# A minibinder against a protein-tyrosine-phosphatase from Eubacteriales

The surface covered by this binder consisted mostly of loops, rich in charged side chains, with a small hydrophobic patch among them. It belonged to a protein-tyrosine-phosphatase from Eubacteriales.

Target sequence: MEVIDFHSHVLPGIDDGSRNIETSIEMLRLSRNAGVDRMIATPHFYADEDRIEHFLEKREHAYQSLIEAVTTENISDTPQLLLGAEVAFFDGIGDADKVDRLTIQGTELLLLEMPFRTWTDEDLLQVKKLIHERQLRIIIAHLERFMKISGNKPYIKKLMELPVTIQINAESLSDWKQGGMLIRMFQKRQAHILGSDCHGVHHRPPNLIEGRQRLEKKAGADILAEIDAYGCQLLGLR

Starting minibinder, 74 residues: GAERLLEIFQEHQPPAYDTFRDFVRERRRRGRSGGGAVEILEEFLAWIEEWLLPDAFAEHAAAADAVREIVERE

Predicted structure:
Amino acid sequence: MEVIDFHSHVLPGIDDGSRNIETSIEMLRLSRNAGVDRMIATPHFYADEDRIEHFLEKREHAYQSLIEAVTTENISDTPQLLLGAEVAFFDGIGDADKVDRLTIQGTELLLLEMPFRTWTDEDLLQVKKLIHERQLRIIIAHLERFMKISGNKPYIKKLMELPVTIQINAESLSDWKQGGMLIRMFQKRQAHILGSDCHGVHHRPPNLIEGRQRLEKKAGADILAEIDAYGCQLLGLR
Amino acid sequence: GAERLLEIFQEHQPPAYDTFRDFVRERRRRGRSGGGAVEILEEFLAWIEEWLLPDAFAEHAAAADAVREIVERE
């Protein structure tokens, strides 16, 4: 069963994550040394700042530059990369057919970042449209971050009743306030997969293993097997 | 301005960085640009006070204070 990091900003120079190829290579080495087999590169996509065609060109260029450098430097043991996007919610996203092109390579999976504000029923309607009208499989990025927003509990509950996948950031499992509740969410199968949300080497590093170790310590090894099986199933791996 | 504050948050206050970035993006969406670092930080605090639960607000306020000290040394 592969260990998969579903959320990373490892591509060089495309967003607020890795600034250059050297940093990207070190992030890959750190992830692989920690036991990550596959890493989904999910650079930020903001519809108000970029056109989808331009974003896709930048993503491909960043990816090819990184792979060329890995090859040139004869780096033999890195996670396998898949390309996706961390798509920021925007009003009307459920009616925007352009987002169909931002899924994780070879899948209908879209990593969606909900807005940082108290949600509304209209926001939830947009997610329902993504699922039912666009026929996308939605991964909700770092759900735990939105639990800190006043008035969001009922909207989070409604969101979790939809057929969505809940991604938790690995570092949040060690937070003294949220960690225990998040671990229980995995035990109840209310949270499904992990991501590092890594942005560099020194700050926000590829820390998936730390969250996995916390889960194993508190909830046993079977929970990791469930997480890994869920992630493999999402990507069609066996 | 906001660009420098984003760098300082990312390096020195990572737990608050994503929230501040979302604030800067929302500020731009509403047509606000420019302003001094202290003014932007005060707008940020006013914005999150409306939305964050008290403990989370206190954590972000402490982060903003730390960032303010860095900016004022520059």
């Amino acid at each position: 069963m592969e260990v998969i990091d579903f959320h990373s900003h490892v591509l060089p120079g495309i967003d607020d994550g890795s600034r250059n190829i050297e940093t990207s290579i070190e992030m890959l080495r750190l992830s692989r040394n920690a036991g990550v087999d596959r890493m989904i590169a999910t650079p930020h996509f903001y519809a108000d700042e970029d056109r989808i065609e331009h974003f896709l060109e930048k993503r491909e260029h960043a990816y090819q530059s990184l792979i060329e450098a890995v090859t040139t430097e004869n780096i033999s043991d890195t996670p396998q990369l898949l390309l996706g996007a961390e798509v920021a919610f925007f009003d009307g996203i459920g009616d925007a057919d352009k987002v169909d092109r931002l899924t994780i390579q070879g899948t209908e999976l879209l990593l969606l970042e909900m807005p940082f504000r108290t949600w509304t029923d209209e926001d939830l309607l947009q997610v329902k449209k993504l699922i039912h009208e666009r026929q996308l499989r939605i991964i909700i990025a770092h759900l735990e971050r939105f639990m800190k927003i006043s008035g969001n509990k009922p909207y989070i509950k409604k969101l979790m009743e939809l057929p969505v996948t809940i991604q938790i950031n690995a570092e949040s499992l060690s937070d003294w306030k949220q960690g225990g509740m998040l671990i229980r969410m995995f035990q109840k199968r209310q949270a499904h997969i992990l991501g590092s949300d890594c942005h560099g080497v020194h700050h926000r590093p590829p820390n998936l293993i730390e969250g996995r170790q916390r889960l194993e310590k508190k909830a046993g090894a079977d929970i990791l097997a469930e997480i890994d099986a869920y992630g493999c199933q999402l990507l069609g791996l066996r | 301005g906001a660009e420098r504050l984003l760098e300082i948050f990312q390096e020195h206050q990572p737990p608050a960085y994503d929230t501040f970035r979302d604030f800067v993006r929302e500020r731009r969406r509403r047509g606000r640009s420019g302003g001094g670092a202290v003014e932007i930080l005060e707008e940020f605090l006013a914005w999150i006070e409306e939305w964050l639960l008290p403990d989370a607000f206190a954590e972000h306020a402490a982060a903003a204070d730390a960032v303010r000290e860095i900016v004022e040394r520059e």

The binder's second helix faced both acidic target residues (Asp16, Asp48, Glu49, Glu113) and basic ones (Arg145, Arg204). Its third helix, the following loop and the fourth helix lay against target Phe116 and the stretch from Lys148 to Ser150.

Each variant made one substitution in the running best, initially the starting design. However plausible, all structures and binding effects described here were computed, not measured.

## Arginine 21 to asparagine

The takeaway for arginine 21 to asparagine was that predicted binding deteriorated sharply. From the second helix, Arg21 had formed salt bridges with target Asp16 and Glu113 and hydrogen bonds with His44 and Tyr46. Short, neutral asparagine probably could not span these partners, and the variant could not be placed reliably on the target.

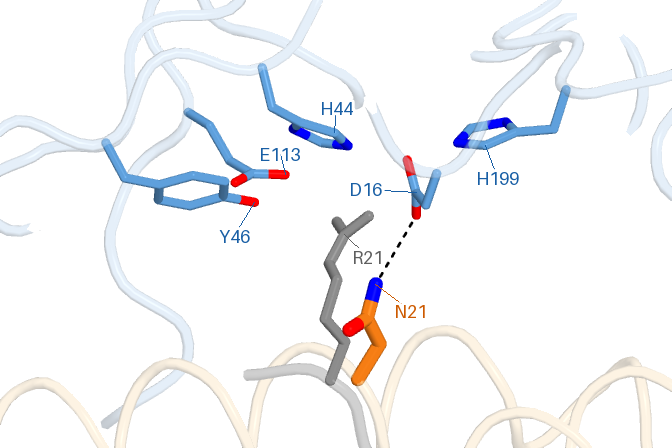
Arginine 21 (gray) to asparagine (orange), with target Asp16, His44, Tyr46 and Glu113 in blue. Dashes in these pictures mark polar contacts in a single prediction; the text counts only contacts that most of the models share.

## Arginine 29 to glutamate

With arginine 29 to glutamate, computed binding went down steeply. Arg29, farther along the second helix, had only grazed target Asp48, and the variant had no dependable binding mode. So slight a contact hardly explained the loss, although a new negative charge near Asp48 may have been repelled.

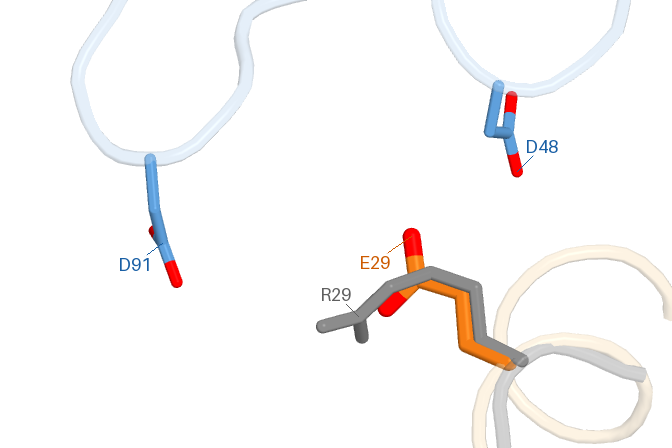
Arginine 29 to glutamate, overlaid on the earlier pose, with target Asp48 and Asp91.

## Tyrosine 17 to lysine

Tyrosine 17 to lysine was flagged as probably much looser than the running best. Tyr17, in the second helix, had rested against target Asp16 and hydrogen-bonded to it. Lysine offered a complementary charge but gave no convincing complex, suggesting that the shape and hydrogen bonding of tyrosine mattered more.

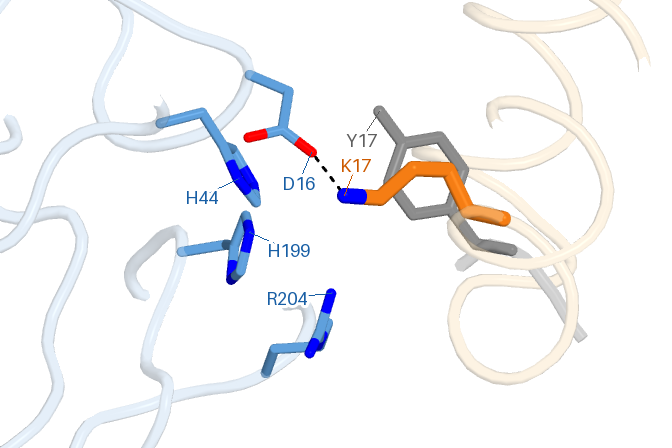
Tyrosine 17 to lysine, with target Asp16, His44, His199 and Arg204.

## Arginine 25 to histidine

The sequence containing arginine 25 to histidine was predicted to bind more loosely. Arg25, also in the second helix, had lain against target Tyr46 while pairing with Asp48 and Glu49. Histidine kept the Tyr46 contact but replaced the salt bridges with a hydrogen bond to Glu49. A new contact between binder Trp51 and target Arg117 apparently did not make up for the lost charge pairing.

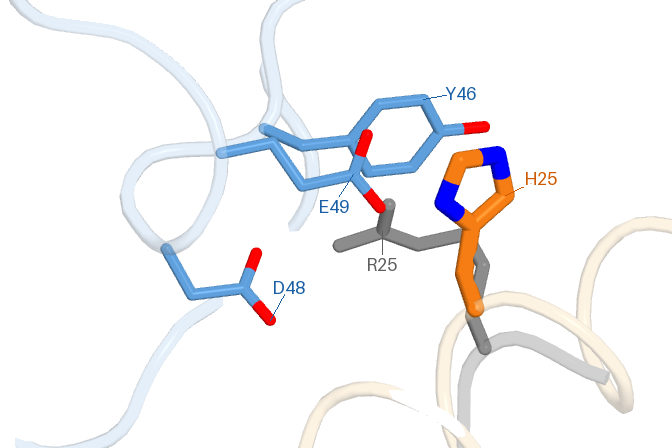
Arginine 25 to histidine, with target Tyr46, Asp48 and Glu49.

## Threonine 19 to aspartate

For threonine 19 to aspartate, the computed verdict was a gain. Aspartate preserved this second-helix position's contact with target Phe116 and added salt bridges to Arg145 and Lys148, the likely source of the benefit. Binder Asp18 meanwhile traded its salt bridge with Arg145 for a backbone hydrogen bond and came close to target Asp16. This variant became the running best.

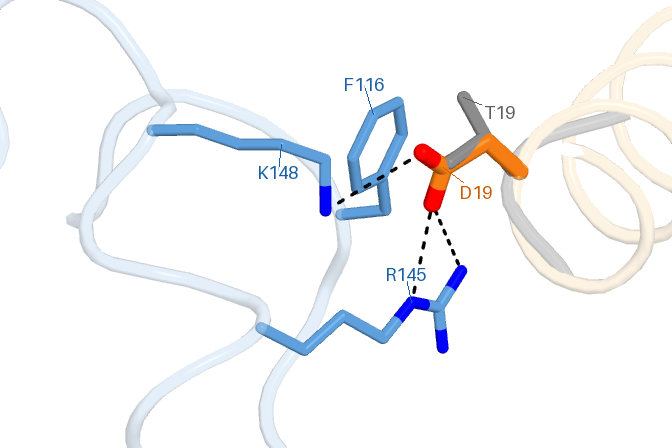
Threonine 19 to aspartate, with target Phe116, Arg145 and Lys148.

## Aspartate 22 to tyrosine

The upshot of aspartate 22 to tyrosine was that modelled binding deteriorated. In the running best, Asp22 of the second helix sat near the like charge of target Glu113 but also paired with Arg145. Tyrosine gave up both to lie against target Phe116, which lost its contacts with binder Asp19 and Trp47. The ring seemed to displace existing packing, and the return of binder Asp18's salt bridge to Arg145 did not compensate.

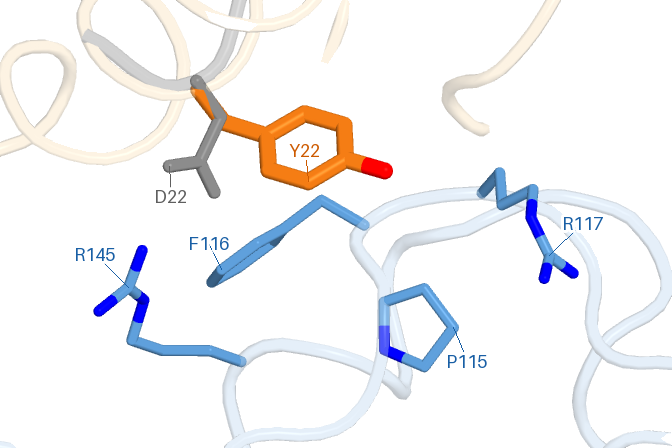
Aspartate 22 to tyrosine, with target Pro115, Phe116, Arg117 and Arg145.

## Histidine 60 to methionine

With histidine 60 to methionine, predicted binding stayed about where it was. His60, in the fourth helix, had leaned on target Lys148, which methionine only brushed, and binder Leu52 lost contact with target Ile149. These contacts appeared to count for little, and the substitution was not carried forward.

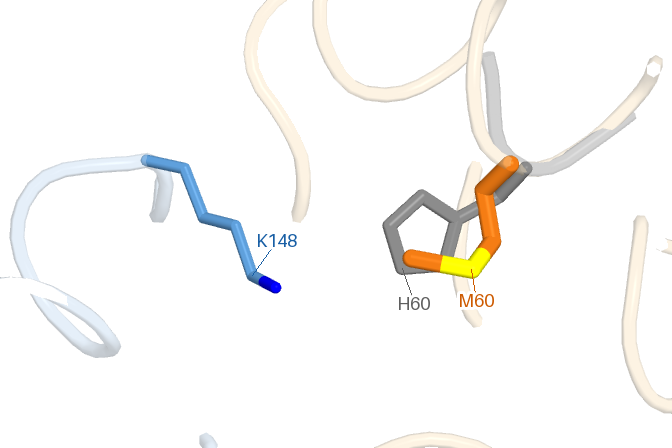
Histidine 60 to methionine, with target Lys148.

## Arginine 21 to lysine

Arginine 21 to lysine was predicted to be far looser than the running best. Lysine retained the positive charge that had paired with target Asp16 and Glu113, yet no trustworthy pose emerged. Arginine's broad guanidinium group donates hydrogen bonds in several directions, and was probably needed to engage both acids and target His44 together.

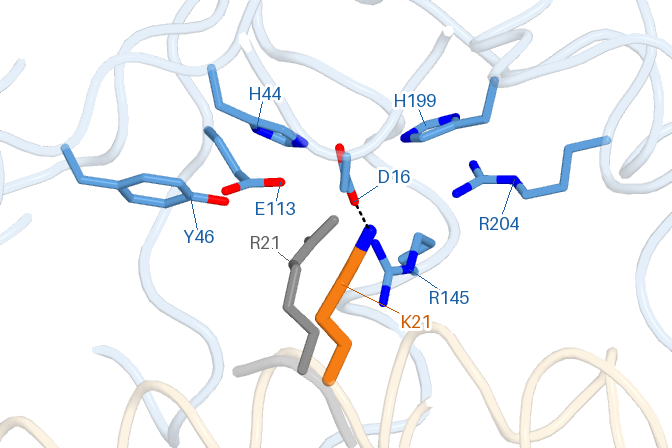
Arginine 21 to lysine, with target Asp16, His44, Glu113 and Arg145.

## Glutamate 49 to lysine

The sequence containing glutamate 49 to lysine bound more tightly in the prediction and became the running best. Neither side chain at this third-helix position made lasting contact with the target, and binder Trp51 lost a contact with target Thr118. The contacts therefore left the gain unexplained; an effect on overall charge or helix stability was possible.

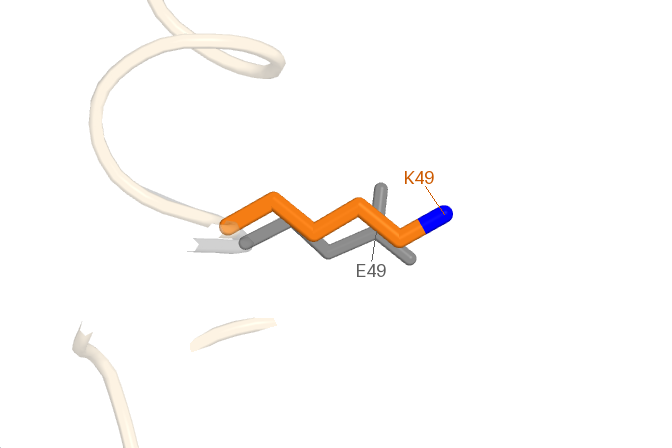
Glutamate 49 to lysine, with no target residue near enough to draw.

## Aspartate 19 to glutamate

For aspartate 19 to glutamate, the computed verdict was a large loss. Glutamate still paired with target Arg145 but no longer engaged Lys148 or Phe116. The salt bridges from binder Arg21 to target Glu113 and from binder Asp22 to Arg145 also disappeared, although binder Asp18 gained one to Arg145. One extra methylene seemed enough to unsettle the surrounding network.

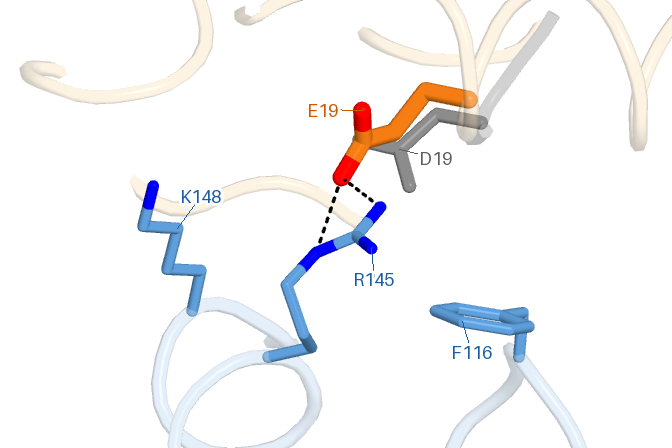
Aspartate 19 to glutamate, with target Phe116, Arg145 and Lys148.

## Alanine 56 to glutamine

The takeaway for alanine 56 to glutamine was a severe deterioration in expected binding. Ala56, in the fourth helix, had nestled against target Lys148. With glutamine the binder's placement became uncertain, perhaps because the space accommodated little more than a methyl group.

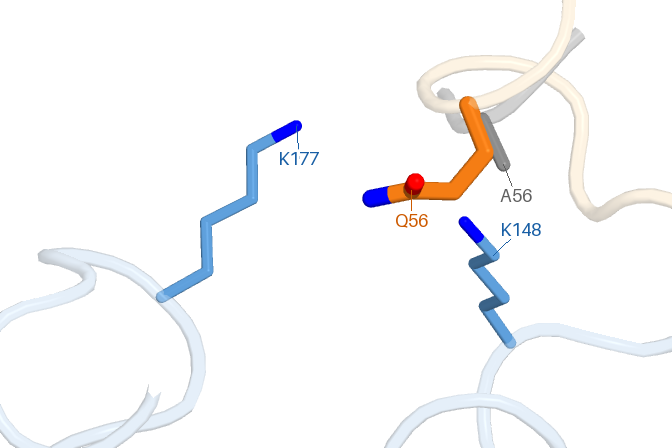
Alanine 56 to glutamine, with target Lys148 and Lys177.

## Alanine 46 to proline

With alanine 46 to proline, modelled binding fell a long way. Neither residue touched the target consistently, but proline lacks a backbone amide hydrogen and may have distorted the third helix. The binder shifted, so that its Gln10 and Tyr17 lost their hydrogen bonds to target Asp16. New contacts formed elsewhere, but binder Arg21 also approached the like charge of target Arg204.

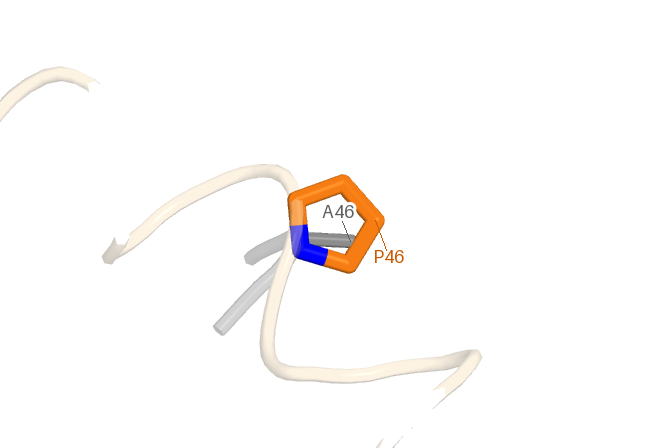
Alanine 46 to proline, with the earlier binder overlaid on the variant's pose and no target residue near enough to draw.

## Aspartate 19 to asparagine

Aspartate 19 to asparagine was flagged in the prediction as much looser than the running best. Asparagine had nearly the same shape but lacked the charge that paired with target Arg145 and Lys148, and no reliable complex was found. Lost charge was probably only part of the reason, since neutral threonine had supported a pose in the starting design.

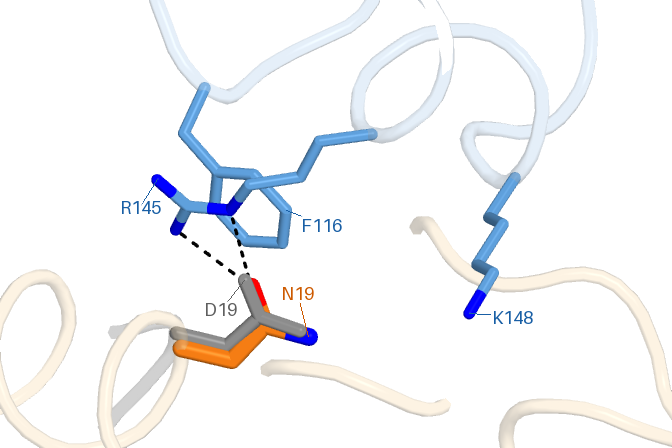
Aspartate 19 to asparagine, with target Phe116, Arg145 and Lys148.

## Tryptophan 51 to arginine

The sequence containing tryptophan 51 to arginine was computed to bind more tightly and became the running best. At the end of the third helix, Trp51 had rested on target Arg117 and Ile149. Arginine instead lay against Phe116 and hydrogen-bonded to its backbone, while keeping the main-chain bond to Ser150.

Binder Ile48 also gained contact with Phe116, binder Leu52 a backbone hydrogen bond to Ser150, and binder Gln10 contact with target His203. A flexible stem with a polar tip may have let the binder settle more closely against these loops.

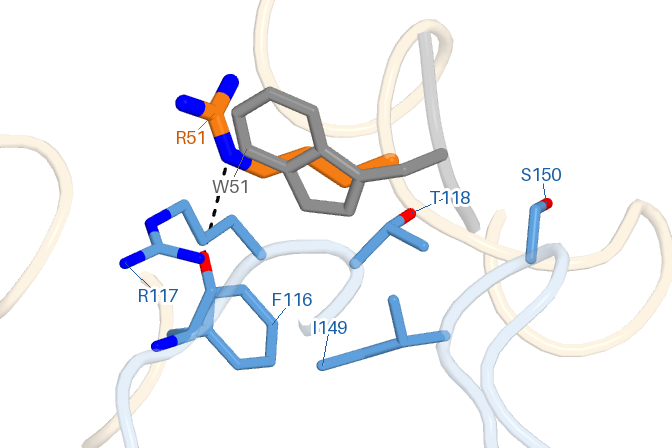
Tryptophan 51 to arginine, with target Phe116, Arg117, Ile149 and Ser150.

## Arginine 21 to isoleucine

For arginine 21 to isoleucine, the predicted verdict was a heavy loss. A branched hydrocarbon could replace neither the salt bridges to target Asp16 and Glu113 nor the hydrogen bond to His44. As with asparagine and lysine, no credible pose emerged, which again pointed to a need for the guanidinium group.

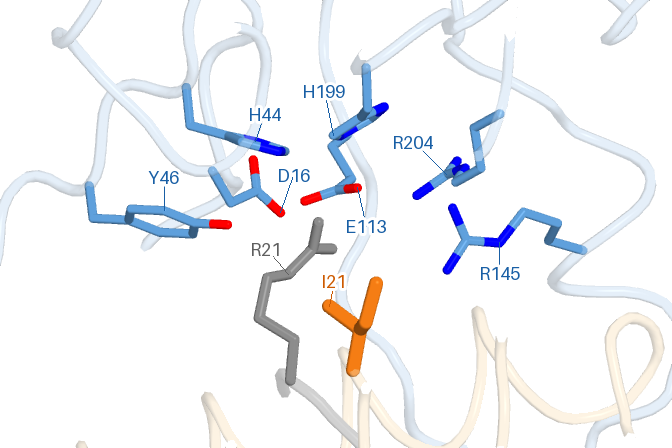
Arginine 21 to isoleucine, with target Asp16, His44, Tyr46 and Glu113.

## The final design and the target's preferences

The overall best carried threonine 19 to aspartate, glutamate 49 to lysine and tryptophan 51 to arginine. It was predicted to bind far better than the starting design, with a confidently modelled interface.

Final sequence: GAERLLEIFQEHQPPAYDDFRDFVRERRRRGRSGGGAVEILEEFLAWIKERLLPDAFAEHAAAADAVREIVERE

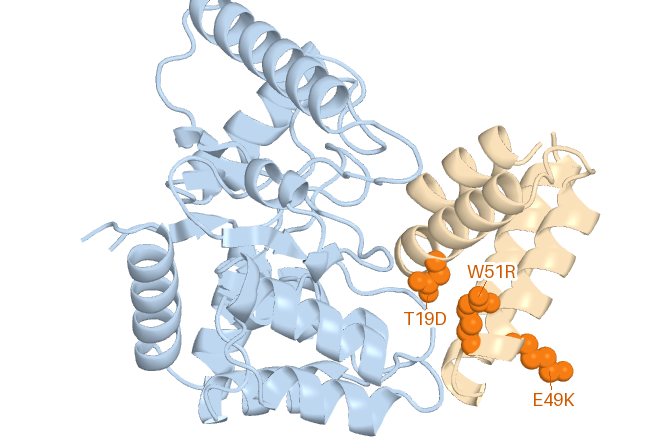
The final complex, with the target pale blue, the binder pale orange and the substituted side chains as orange spheres.

The predictions favored a second helix matched to the target in both charge and shape. Facing the target's acids, the binder did best with Tyr17 against Asp16, Arg21 between Asp16 and Glu113, and Arg25 beside Asp48 and Glu49. Facing its bases, short carboxylates were preferred: Asp19 for Arg145 and Lys148, and Asp22 for Arg145.

Around target Phe116, the favored design supplied hydrophobic Trp47, Ile48 and Leu52, together with Arg51, which both packed and hydrogen-bonded. The backbone of binder residues 51 to 53 held target Lys148 and Ser150, with small Ala56 alongside. Away from the interface, lysine was preferred to glutamate at binder position 49 for unclear reasons.

The predictions argued against even conservative replacements of binder Asp19 and Arg21, and against lysine at 17, an aromatic ring at 22, loss of charge at 25, an acid at 29, proline at 46 and added bulk at 56.